# Redesigning a helical minibinder against a sulfur carrier protein

## The starting design and how it sat

Our target was the molybdopterin synthase sulfur carrier subunit from an alphaproteobacterium, a small protein that carries sulfur for building the molybdenum cofactor.

Target sequence: MKVFVRVLGFSNIDTIGLGPTGESYIQIPIGTSLSEFIAQLPIPNSSPAILVNGSTIPPEKRASRLLLDKDEITIFPALKGGNLFFKLPKICSID

The binder was a 90-residue helical minibinder.

Starting sequence: SSSYVVEAFVSLLEEVFERISDIRTKAKILMSVIEEALDGDSAEYFAEKLGPKIVDKLMKLVEDYRNGNISDEEAVERFREILEEIKAAI

Predicted starting complex, target first:
């Protein structure tokens, strides 16, 4: 089955494997869960927000959310006060 | 001193606005970005940096959209107005 994935707000977008636009259609096996799919992407060390078809899927529901053909997945950094890991320069991305 | 988190928030909102053409998808993603940023104690952080009136407008926008009180188009229009206020405040 084929899903559309888009990343927003991350540095070094070319390293995520979705091309220079940060979005791509990806062919995946039928029965793939959201958590399995996200684990295949080299998302920076953060707790990202993840949407499927414009609806937030919280971390505890991602393993049970089976992806469907033509699902649209949007991934962006959680922008909490005091959390700077998602937008730091390359040198500071770890600390 | 400017807040790196506030700058990242504005940049993310601008990126959603510019990259997403489908009005329903744009409205849904914008509301989710706002909700994630203003969740819990983070709302107080953003109120300190942007002012409580701007944060109240963002929260009201999300509430009106999620309750079905405004259309996708109305939500995007109100967001554009609020984003201009945010840019003027920073």
């Amino acid at each position: 089955m084929k899903v559309f994935v888009r990343v927003l707000g991350f540095s070094n977008i070319d390293t995520i494997g979705l091309g220079p636009t940060g979005e791509s259609y990806i062919q995946i096996p039928i029965g793939t869960s959201l958590s399995e799919f996200i684990a295949q992407l080299p998302i920076p060390n953060s707790s990202p927000a993840i949407l499927v078809n414009g609806s937030t899927i919280p971390p505890e529901k991602r393993a049970s959310r089976l992806l469907l053909d033509k699902d649209e997945i949007t991934i962006f950094p959680a922008l909490k006060g005091g959390n700077l890991f998602f937008k730091l320069p390359k040198i500071c991305s770890i600390d | 001193s400017s807040s790196y988190v506030v700058e990242a928030f504005v940049s993310l909102l601008e990126e959603v606005f510019e990259r997403i053409s489908d009005i329903r998808t744009k409205a849904k993603i914008l509301m989710s970005v706002i909700e994630e940023a203003l969740d819990g104690d983070s709302a107080e952080y953003f109120a300190e940096k942007l002012g409580p009136k701007i944060v109240d407008k963002l929260m009201k926008l999300v509430e009106d959209y999620r309750n079905g009180n405004i259309s996708d188009e109305e939500a995007v229009e109100r967001f554009r107005e609020i984003l201009e206020e945010i840019k003027a405040a920073i």

Everything I describe, structures and outcomes alike, was computed by a structure prediction model, and none of it has been tested at the bench.

In the starting model, two binder helices did most of the work. On helix 1, Leu12 packed on the target's Leu8, Phe76 and Leu79, while Arg19 paired with the target's Glu23 and hydrogen-bonded to the backbone of its Val7 and Thr21. On helix 2, Ser32, Val33 and Glu36 lay over the target's Leu51, Phe76 and Ala49. Nearby, binder residues Asp39, Ser42 and Tyr45 met the target's Lys80 and Gly81. So the site offered a greasy center with polar and charged edges.

Each variant below changed the parent sequence, meaning the best design up to that point. Only a variant predicted to bind better replaced it.

## Ile20Tyr + Ala37Trp

The first variant made two swaps. Ile20, in the loop after helix 1, packed on the target's Arg6. Ala37, near the end of helix 2, only grazed the target's Leu79.

Together, the swaps likely made a much looser binder than the parent sequence, which stayed in place. Tyr20 still covered the target's Arg6 and added Leu8, and Trp37 packed on the target's Pro77, Ala78 and Leu79. But the binder shifted, and its Lys28, Glu36 and Ser42 each lost a target contact. The added aromatic bulk may have forced that shift.

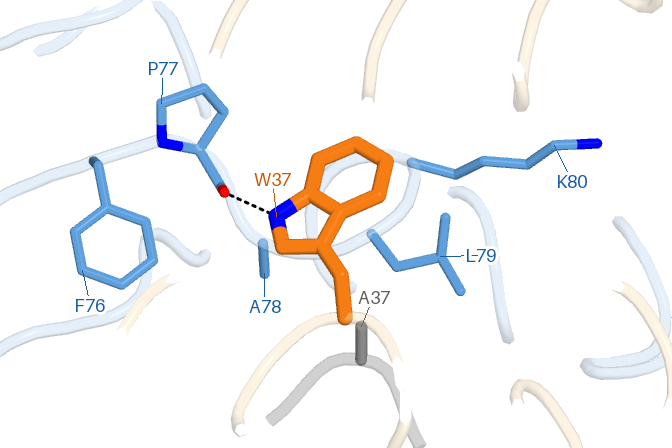
Ala37Trp in close-up, with the old side chain gray, the new one orange, and the target's Phe76, Pro77, Ala78, Leu79 and Lys80 blue. Here and below, any dashes link polar atoms that lie close in one sampled model; the description keeps to bonds found in a majority of the models.

## Val5Phe + Val33Thr

Next came Val5, near the start of helix 1, which had only a light touch on the target's Lys80 and Gly81. Val33, in the middle of helix 2, packed on the target's Phe76.

This pair was predicted to be a large loss for binding, so the parent sequence was kept. Phe5 did pack on the target's Leu79 and Lys80, and Thr33 stayed on Phe76. Elsewhere, the binder lost the hydrogen bond from Glu36's backbone to the target's Lys80, and Tyr45 came off Gly81. Threonine's polarity may suit the greasy Phe76 less well than valine did.

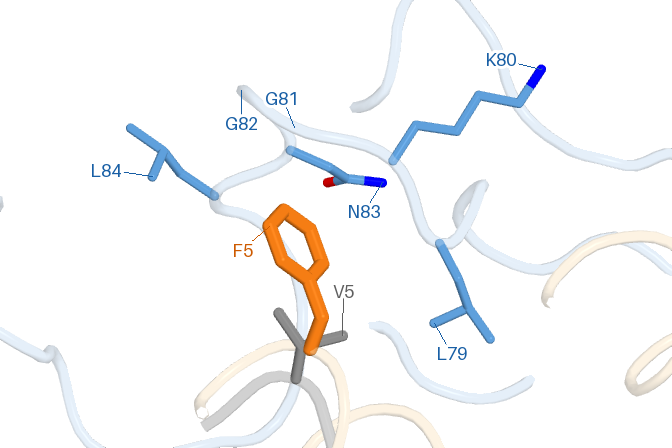
Val5Phe in close-up, with the target's Leu79, Lys80, Gly81, Gly82, Asn83 and Leu84.

## Ser32Ile + Asp39Trp

Ser32, on helix 2, packed on the target's Leu51. Asp39, in the loop after that helix, formed a salt bridge with the target's Lys80. This variant replaced both with larger, greasier side chains.

By prediction, it should bind the target far less tightly than the parent sequence, which was retained. Ile32 gained the target's Phe76 alongside Leu51, but Trp39 merely brushed Pro89. The pose moved, and binder Glu36 gave up the target's Ala49 and Phe76 for Leu79. The extra bulk was perhaps hard to seat, though the pair doesn't tell us which swap mattered more.

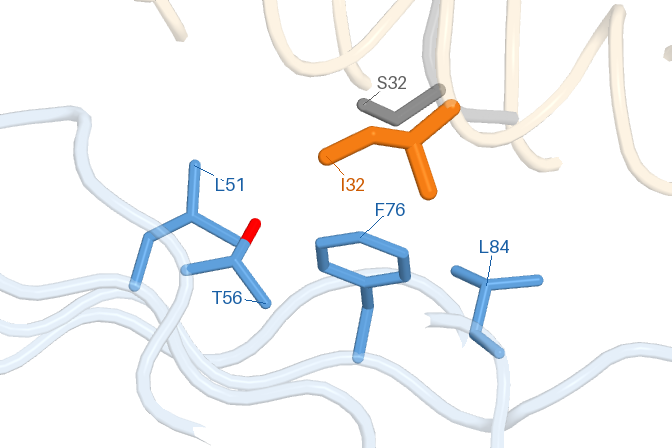
Ser32Ile in close-up, the old binder laid onto the new pose, with the target's Leu51, Thr56, Phe76 and Leu84.

## Leu12Ile + Glu15Gln

Both of these swaps fell on helix 1. Leu12 packed on the target's Leu8, Phe76 and Leu79. Glu15 packed on Leu8 too, and its side chain hydrogen-bonded to the backbone of the target's Gly9.

The model suggested that the pair left affinity for the target higher than before, and this variant became the parent sequence. Ile12 kept its contacts and added the target's Pro77, while Gln15 kept both of its own. Binder Lys28 and Glu36 also gained hydrogen bonds, to the backbone of Asn53 and to Thr56. Glutamine may suit this spot because it can hydrogen-bond without carrying a charge, but the two swaps were never separated.

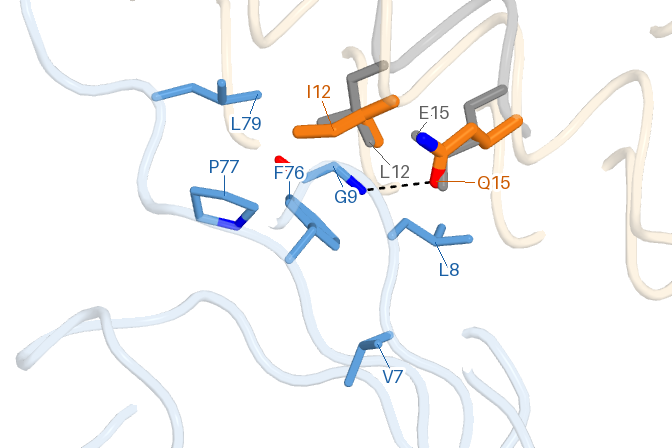
Leu12Ile and Glu15Gln in close-up, with the target's Val7, Leu8, Gly9, Phe76, Pro77 and Leu79.

## Ala8Leu + Ser11Lys

We stayed on helix 1. Ala8 lay close to the target's Leu79 without really covering it, and Ser11 had no steady target contact.

It seemed that these swaps, placed together in the parent sequence, were favorable to binding in the model, so both were carried forward. Leu8 now packed on the target's Gly9, Pro77 and Leu79, and Lys11 lay against Gly9. A likely reason is that leucine covers more of the greasy surface than alanine can, though lysine's share is unknown.

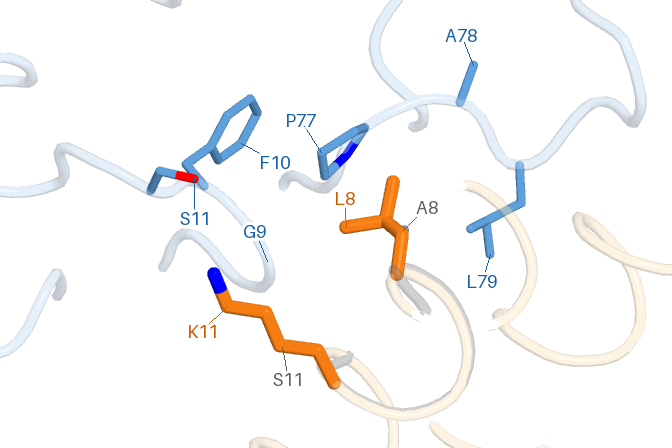
Ala8Leu and Ser11Lys in close-up, with the target's Gly9, Phe10, Ser11, Pro77, Ala78 and Leu79.

## Val5Leu + Val62Ala

In the new parent sequence, Val5 packed on the target's Leu79. Val62, on helix 4, had no steady contact with the target.

This was the binder carrying Val5Leu and Val62Ala, which was predicted to match the parent sequence in binding the target. The parent was left unchanged. Leu5 kept Leu79 and added Lys80, while Ala62 remained away from the target. Valine and leucine are both greasy, which may be why the exchange mattered so little.

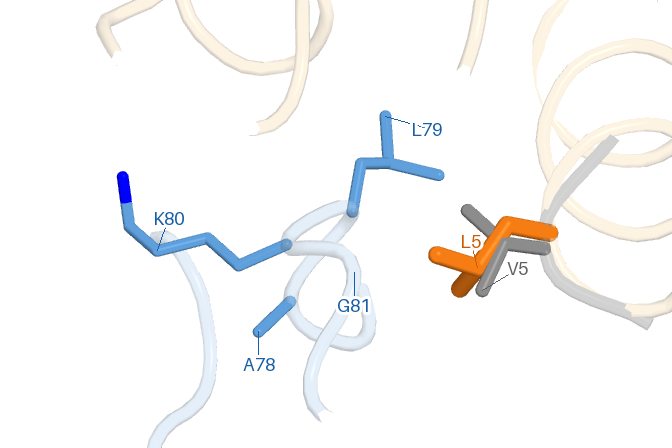
Val5Leu in close-up, with the target's Ala78, Leu79, Lys80 and Gly81.

## Asp39Ala + Asp41Glu

Here we returned to Asp39 and its salt bridge with the target's Lys80. The second swap was at Asp41, at the start of helix 3, which had no steady target contact.

The two swaps likely made the binder neither tighter nor looser than the parent sequence, which was kept. Ala39 lost the salt bridge and touched nothing on the target, and Glu41 made no contact either. That charge pair may therefore have been worth little overall.

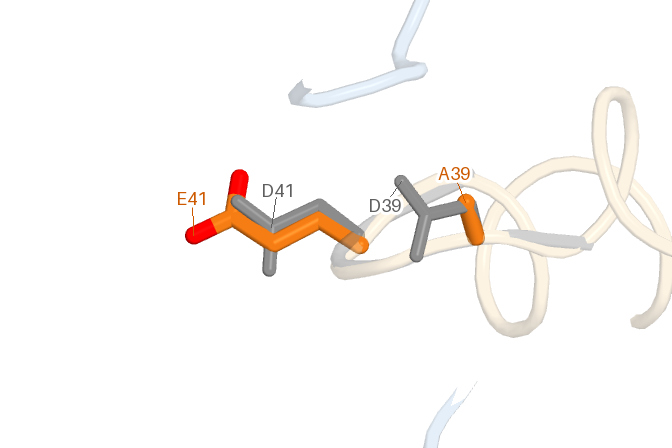
Asp39Ala and Asp41Glu in close-up, the old binder laid onto the new pose, with no target residue close enough to be drawn.

## Thr25Arg + Ser32Asn

Thr25, early in helix 2, sat at the fringe of the target's Arg6 and Glu72. Ser32 packed on the target's Leu51, and its side chain now hydrogen-bonded to the backbone of Gly54.

The pair was predicted to be a large loss for binding, and the parent sequence stood. Asn32 kept both of serine's contacts. Arg25 formed a salt bridge with the target's Glu72 but also came close to Arg6, which has the same charge. That repulsion may have hurt. Binder Arg19 also lost its salt bridge with the target's Glu23.

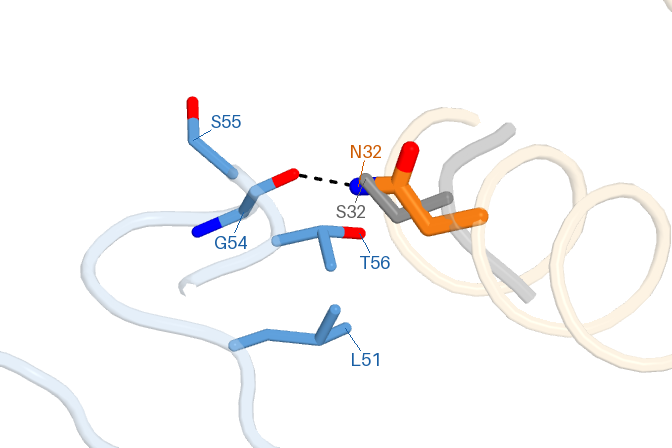
Ser32Asn in close-up, with the target's Leu51, Gly54, Ser55 and Thr56.

## Ile12Leu + Arg19Val

Ile12 packed on the target's Leu8, Gly9, Phe76 and Leu79. Arg19, at the end of helix 1, hydrogen-bonded to the backbone of the target's Val7, Thr21 and Gly22 and paired with Glu23.

This variant should bind the target far less tightly than the parent sequence, according to the model, so the parent remained. Leu12 held on to all but Gly9. Val19 only skimmed Thr21 and Glu23, and its side chain can neither hydrogen-bond nor pair with a charge, which probably explains much of the drop.

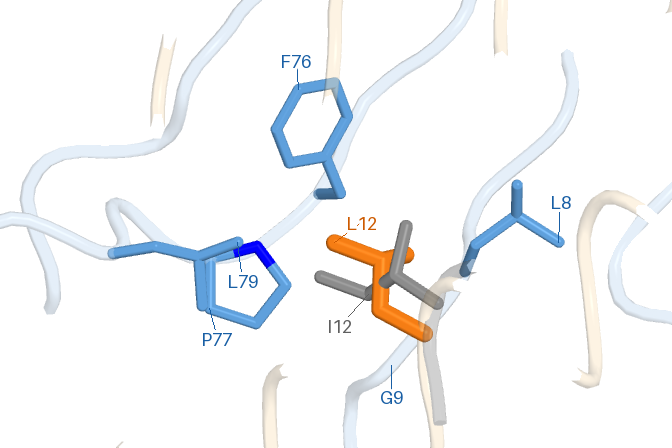
Ile12Leu in close-up, with the target's Leu8, Gly9, Phe76, Pro77 and Leu79.

## Ile20Gln + Ile29Val

Ile20 still packed on the target's Arg6 from its loop. Ile29, on helix 2, packed on the target's Leu51.

The model suggested that this pair left affinity for the target far lower than before, and the parent sequence was kept. Val29 stayed on Leu51, but Gln20 hardly met Arg6. Binder Arg19 lost its salt bridge with the target's Glu23, and Lys28 came away from Gly54. Polar glutamine may pack less well than isoleucine at position 20.

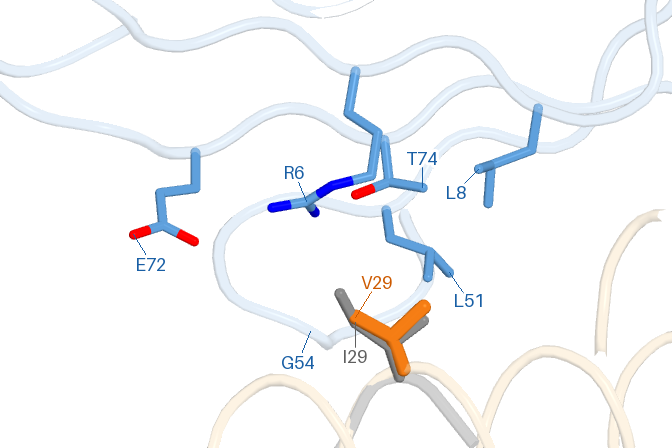
Ile29Val in close-up, with the target's Arg6, Leu8, Leu51, Gly54, Glu72 and Thr74.

## Ile29Leu + Ala37Gly

Ile29 came up again, on the target's Leu51, this time alongside Ala37, which now packed on the target's Leu79.

It seemed that the pair was strongly unfavorable to binding in the model, so the parent sequence held. Leu29 moved from Leu51 to the target's Thr74, and Gly37 barely reached Leu79. Binder Arg19 lost all three hydrogen bonds to the target's backbone. Glycine has no side chain to pack with, which may have contributed.

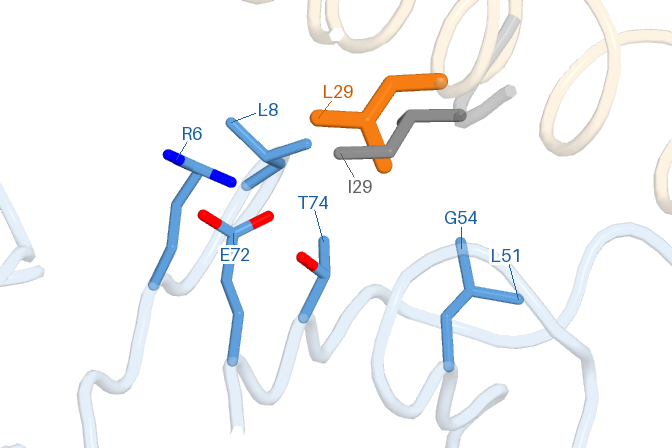
Ile29Leu in close-up, with the target's Arg6, Leu8, Leu51, Gly54, Glu72 and Thr74.

## Leu8Met + Gln15Tyr

On helix 1, Leu8 packed on the target's Gly9, Pro77 and Leu79. Gln15 packed on Leu8 of the target and hydrogen-bonded to the backbone of Gly9.

This was the binder carrying both swaps, which was predicted to fall far short of the parent sequence in binding the target. The parent was retained. Met8 kept all of leucine's contacts. Tyr15 found new hydrogen bonds, to Glu23 and the backbone of Thr21, but gave up the one to Gly9. Binder Phe9 and Lys11 also lost their target contacts, perhaps because tyrosine is so much larger than glutamine.

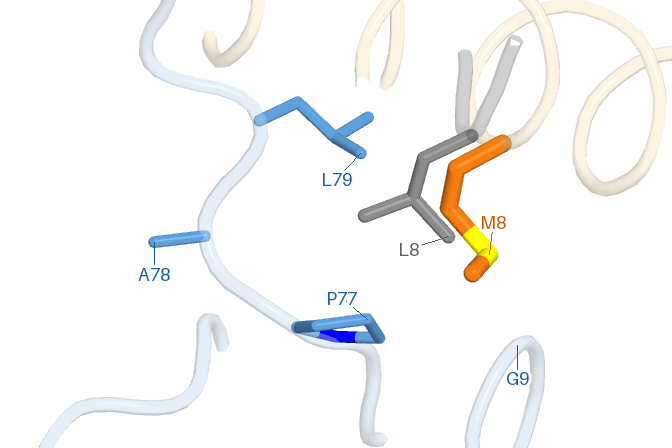
Leu8Met in close-up, with the target's Gly9, Pro77, Ala78 and Leu79.

## Ser32Gln + Ala37Gln

This variant placed glutamine at two helix 2 positions. Ser32 packed on the target's Leu51 and hydrogen-bonded to the backbone of Gly54, while Ala37 packed on Leu79.

The two swaps likely made the binder much looser than the parent sequence, which stayed. Gln32 kept Leu51 but traded its hydrogen bond for one to the target's Thr56, and Gln37 still touched Leu79. The pose shifted, and binder Glu36 lost the target's Ala49 and Phe76. Two longer side chains may have pushed the helix out of place.

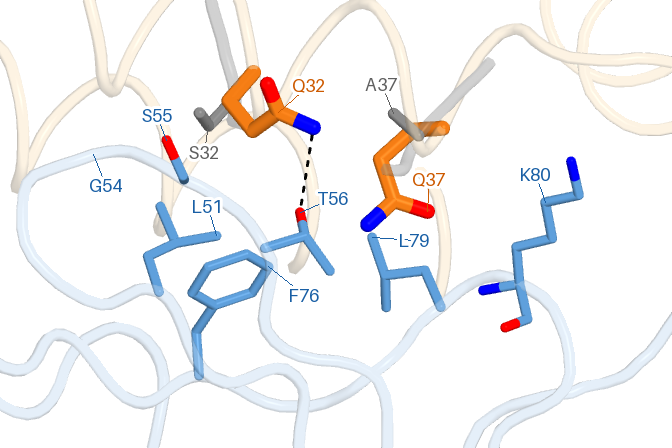
Ser32Gln and Ala37Gln in close-up, with the target's Leu51, Gly54, Ser55, Thr56, Phe76, Leu79 and Lys80.

## Ile12Val + Ile29Ala

Here two isoleucines were trimmed: Ile12, on the target's Leu8, Gly9, Phe76 and Leu79, and Ile29, on Leu51.

The pair was predicted to be binding-neutral, and the parent sequence was left as it was. Val12 kept the target's Leu8 and Phe76 but lost Gly9 and Leu79. Ala29 let go of Leu51, though its backbone now hydrogen-bonded to that of Gly54. Binder Arg19 also lost two hydrogen bonds. The contacts alone don't explain why so little changed.

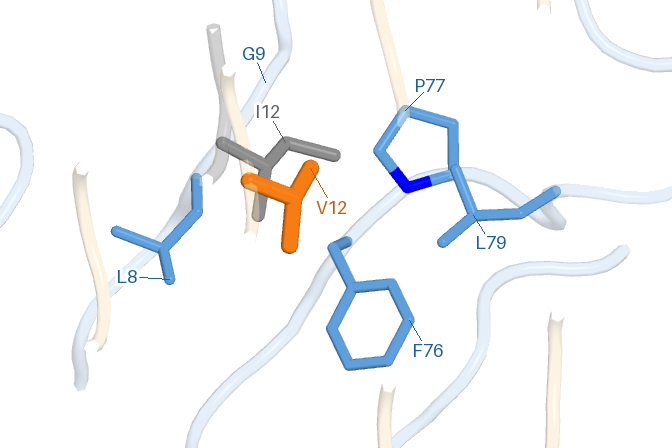
Ile12Val in close-up, with the target's Leu8, Gly9, Phe76, Pro77 and Leu79.

## Gln15Leu + Ile29Thr

Gln15, with its packing on the target's Leu8 and its hydrogen bond to the backbone of Gly9, was swapped together with Ile29, which packed on Leu51.

The variant should bind the target less tightly than the parent sequence, the model indicated, so the parent was kept. Leu15 stayed on the target's Leu8 and Thr29 on Leu51. Leucine's side chain cannot hydrogen-bond, however, so the link to Gly9 was gone, a plausible part of the loss.

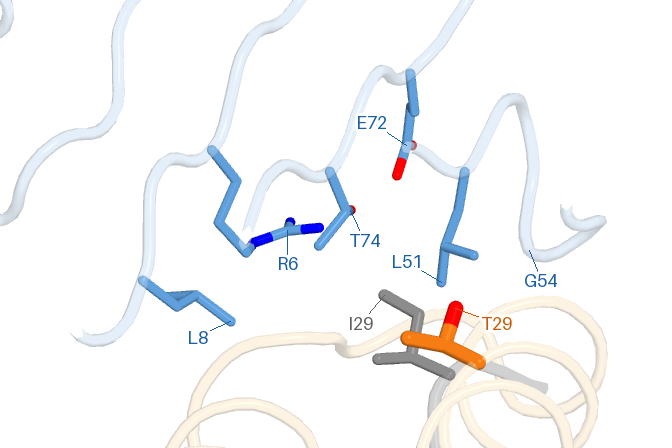
Ile29Thr in close-up, with the target's Arg6, Leu8, Leu51, Gly54, Glu72 and Thr74.

## Ile12Trp + Ser42Val

Ile12 sat in the greasy center, on the target's Leu8, Gly9, Phe76 and Leu79. Ser42, on helix 3, hydrogen-bonded to the backbone of the target's Gly81.

The model suggested that these swaps left affinity for the target far lower than before, and the parent sequence stayed. It could not place this binder with confidence, so there were no new contacts to interpret. Tryptophan may simply be too big for position 12.

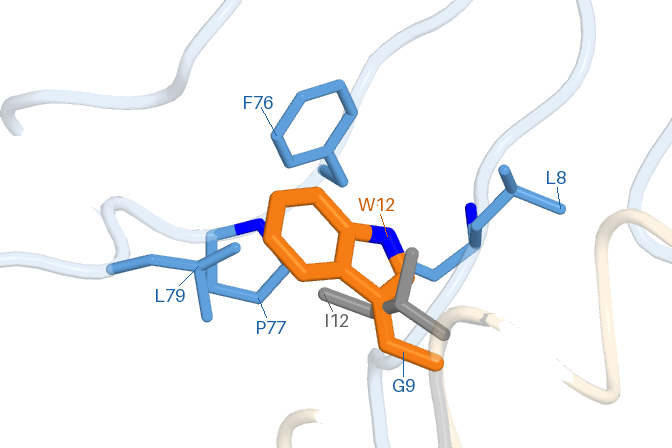
Ile12Trp in close-up, the variant laid onto the earlier design's pose, with the target's Leu8, Gly9, Phe76, Pro77 and Leu79.

## Lys11Ile + Ile12Tyr

These neighbors on helix 1 were swapped together. Lys11 packed on the target's Gly9, and Ile12 on Leu8, Gly9, Phe76 and Leu79.

It seemed that the pair, placed in the parent sequence, was strongly unfavorable to binding in the model, and neither swap was kept. Again the predicted placement was too uncertain to read contacts from. Tyrosine's bulk at position 12 is one possible cause, but the loss of Lys11 can't be ruled out.

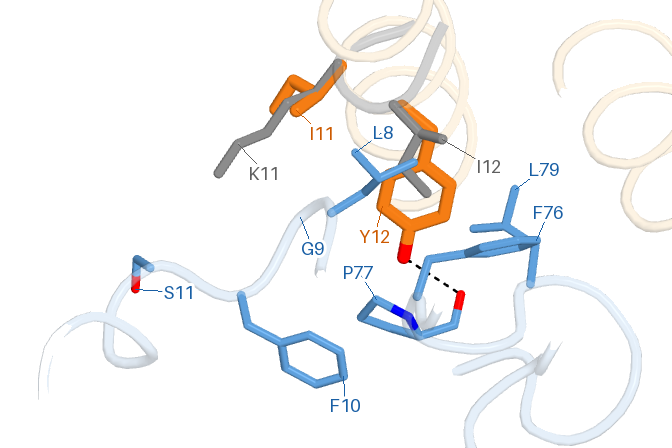
Lys11Ile and Ile12Tyr in close-up, with the target's Leu8, Gly9, Phe10, Ser11, Phe76, Pro77 and Leu79.

## Val5Leu + Ser32Lys

Val5Leu returned with a new partner. Val5 packed on the target's Leu79, and Ser32 held Leu51 and the backbone of Gly54.

This was the binder carrying both swaps, which was predicted to underperform the parent sequence by a wide margin. The parent was unchanged. Leu5 stayed on Leu79. Lys32 kept Leu51 but lost the hydrogen bond to Gly54, and binder Arg19 lost its salt bridge with the target's Glu23. Since Val5Leu had been neutral in other company, suspicion falls on lysine, whose long, charged side chain may sit poorly against Leu51.

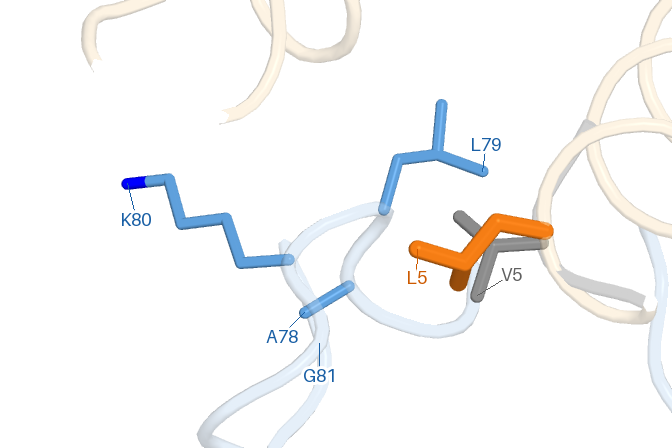
Val5Leu in close-up, with the target's Ala78, Leu79, Lys80 and Gly81.

## Arg19Ala + Glu36Tyr

Arg19 hydrogen-bonded to the backbone of the target's Val7, Thr21 and Gly22 and paired with Glu23. Glu36, on helix 2, packed on Ala49 and Phe76 and hydrogen-bonded to Thr56.

The two swaps likely made the binder much looser than the parent sequence, which again was kept. Tyr36 held Ala49 and Phe76 and added the target's Leu79 and Lys80, but lost the hydrogen bond to Thr56. Ala19 had no steady target contact. Alanine can't replace arginine's charge or hydrogen bonds, the likeliest reason for the fall.

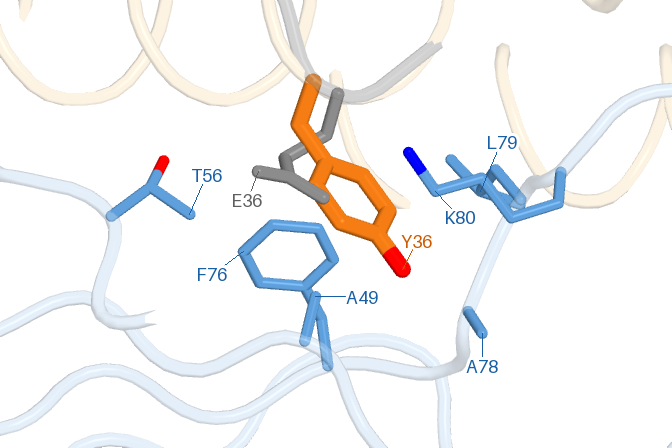
Glu36Tyr in close-up, with the target's Ala49, Thr56, Phe76, Ala78, Leu79 and Lys80.

## The design we ended with

The best design overall carried four swaps from the start, Ala8Leu, Ser11Lys, Leu12Ile and Glu15Gln, all on helix 1. It was predicted to bind better than the starting design, with a confidently modelled interface.

Final sequence: SSSYVVELFVKILEQVFERISDIRTKAKILMSVIEEALDGDSAEYFAEKLGPKIVDKLMKLVEDYRNGNISDEEAVERFREILEEIKAAI

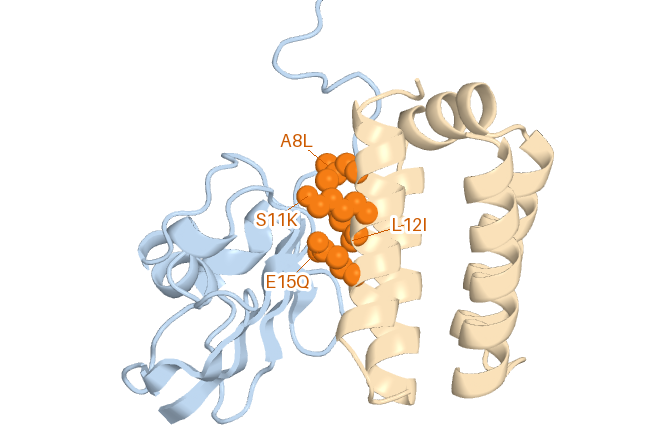
The whole final complex, with the target pale blue, the binder pale orange, and the side chains that differ from the start shown as orange spheres.

## What this target wants from a binder

The predictions favor a greasy strip along helix 1, set against the target's Leu8, Phe76, Pro77 and Leu79. Position 8 appears to want a side chain larger than alanine, with leucine the best supported. Position 12 seems to want a mid-sized, branched one: isoleucine served well and valine was tolerated, while both variants with a large aromatic there did badly. Position 5 accepted valine or leucine.

Around that strip, polar groups matter. Arg19 looks like an anchor, since both variants that removed it fell far, though each carried a second swap. At position 15, glutamine is favored for packing on the target's Leu8 while hydrogen-bonding to Gly9; tyrosine and leucine both came with losses. Lys11 arrived in a successful pair, but its own worth remains open.

On helix 2, the predictions favor keeping position 32 small, as serine: isoleucine, asparagine, glutamine and lysine all appeared in much weaker variants. Alanine at 37 is likewise the safe choice over tryptophan, glycine or glutamine. Position 29 is harder to judge, because its one neutral result came with alanine and its partners varied.

What to avoid, then, is bulk that shifts the pose, a positive charge near the target's Arg6, and the loss of Arg19. The salt bridge from Asp39 seems dispensable, at least when alanine replaces it. Almost every lesson here comes from paired swaps, so single swaps would be the natural next test.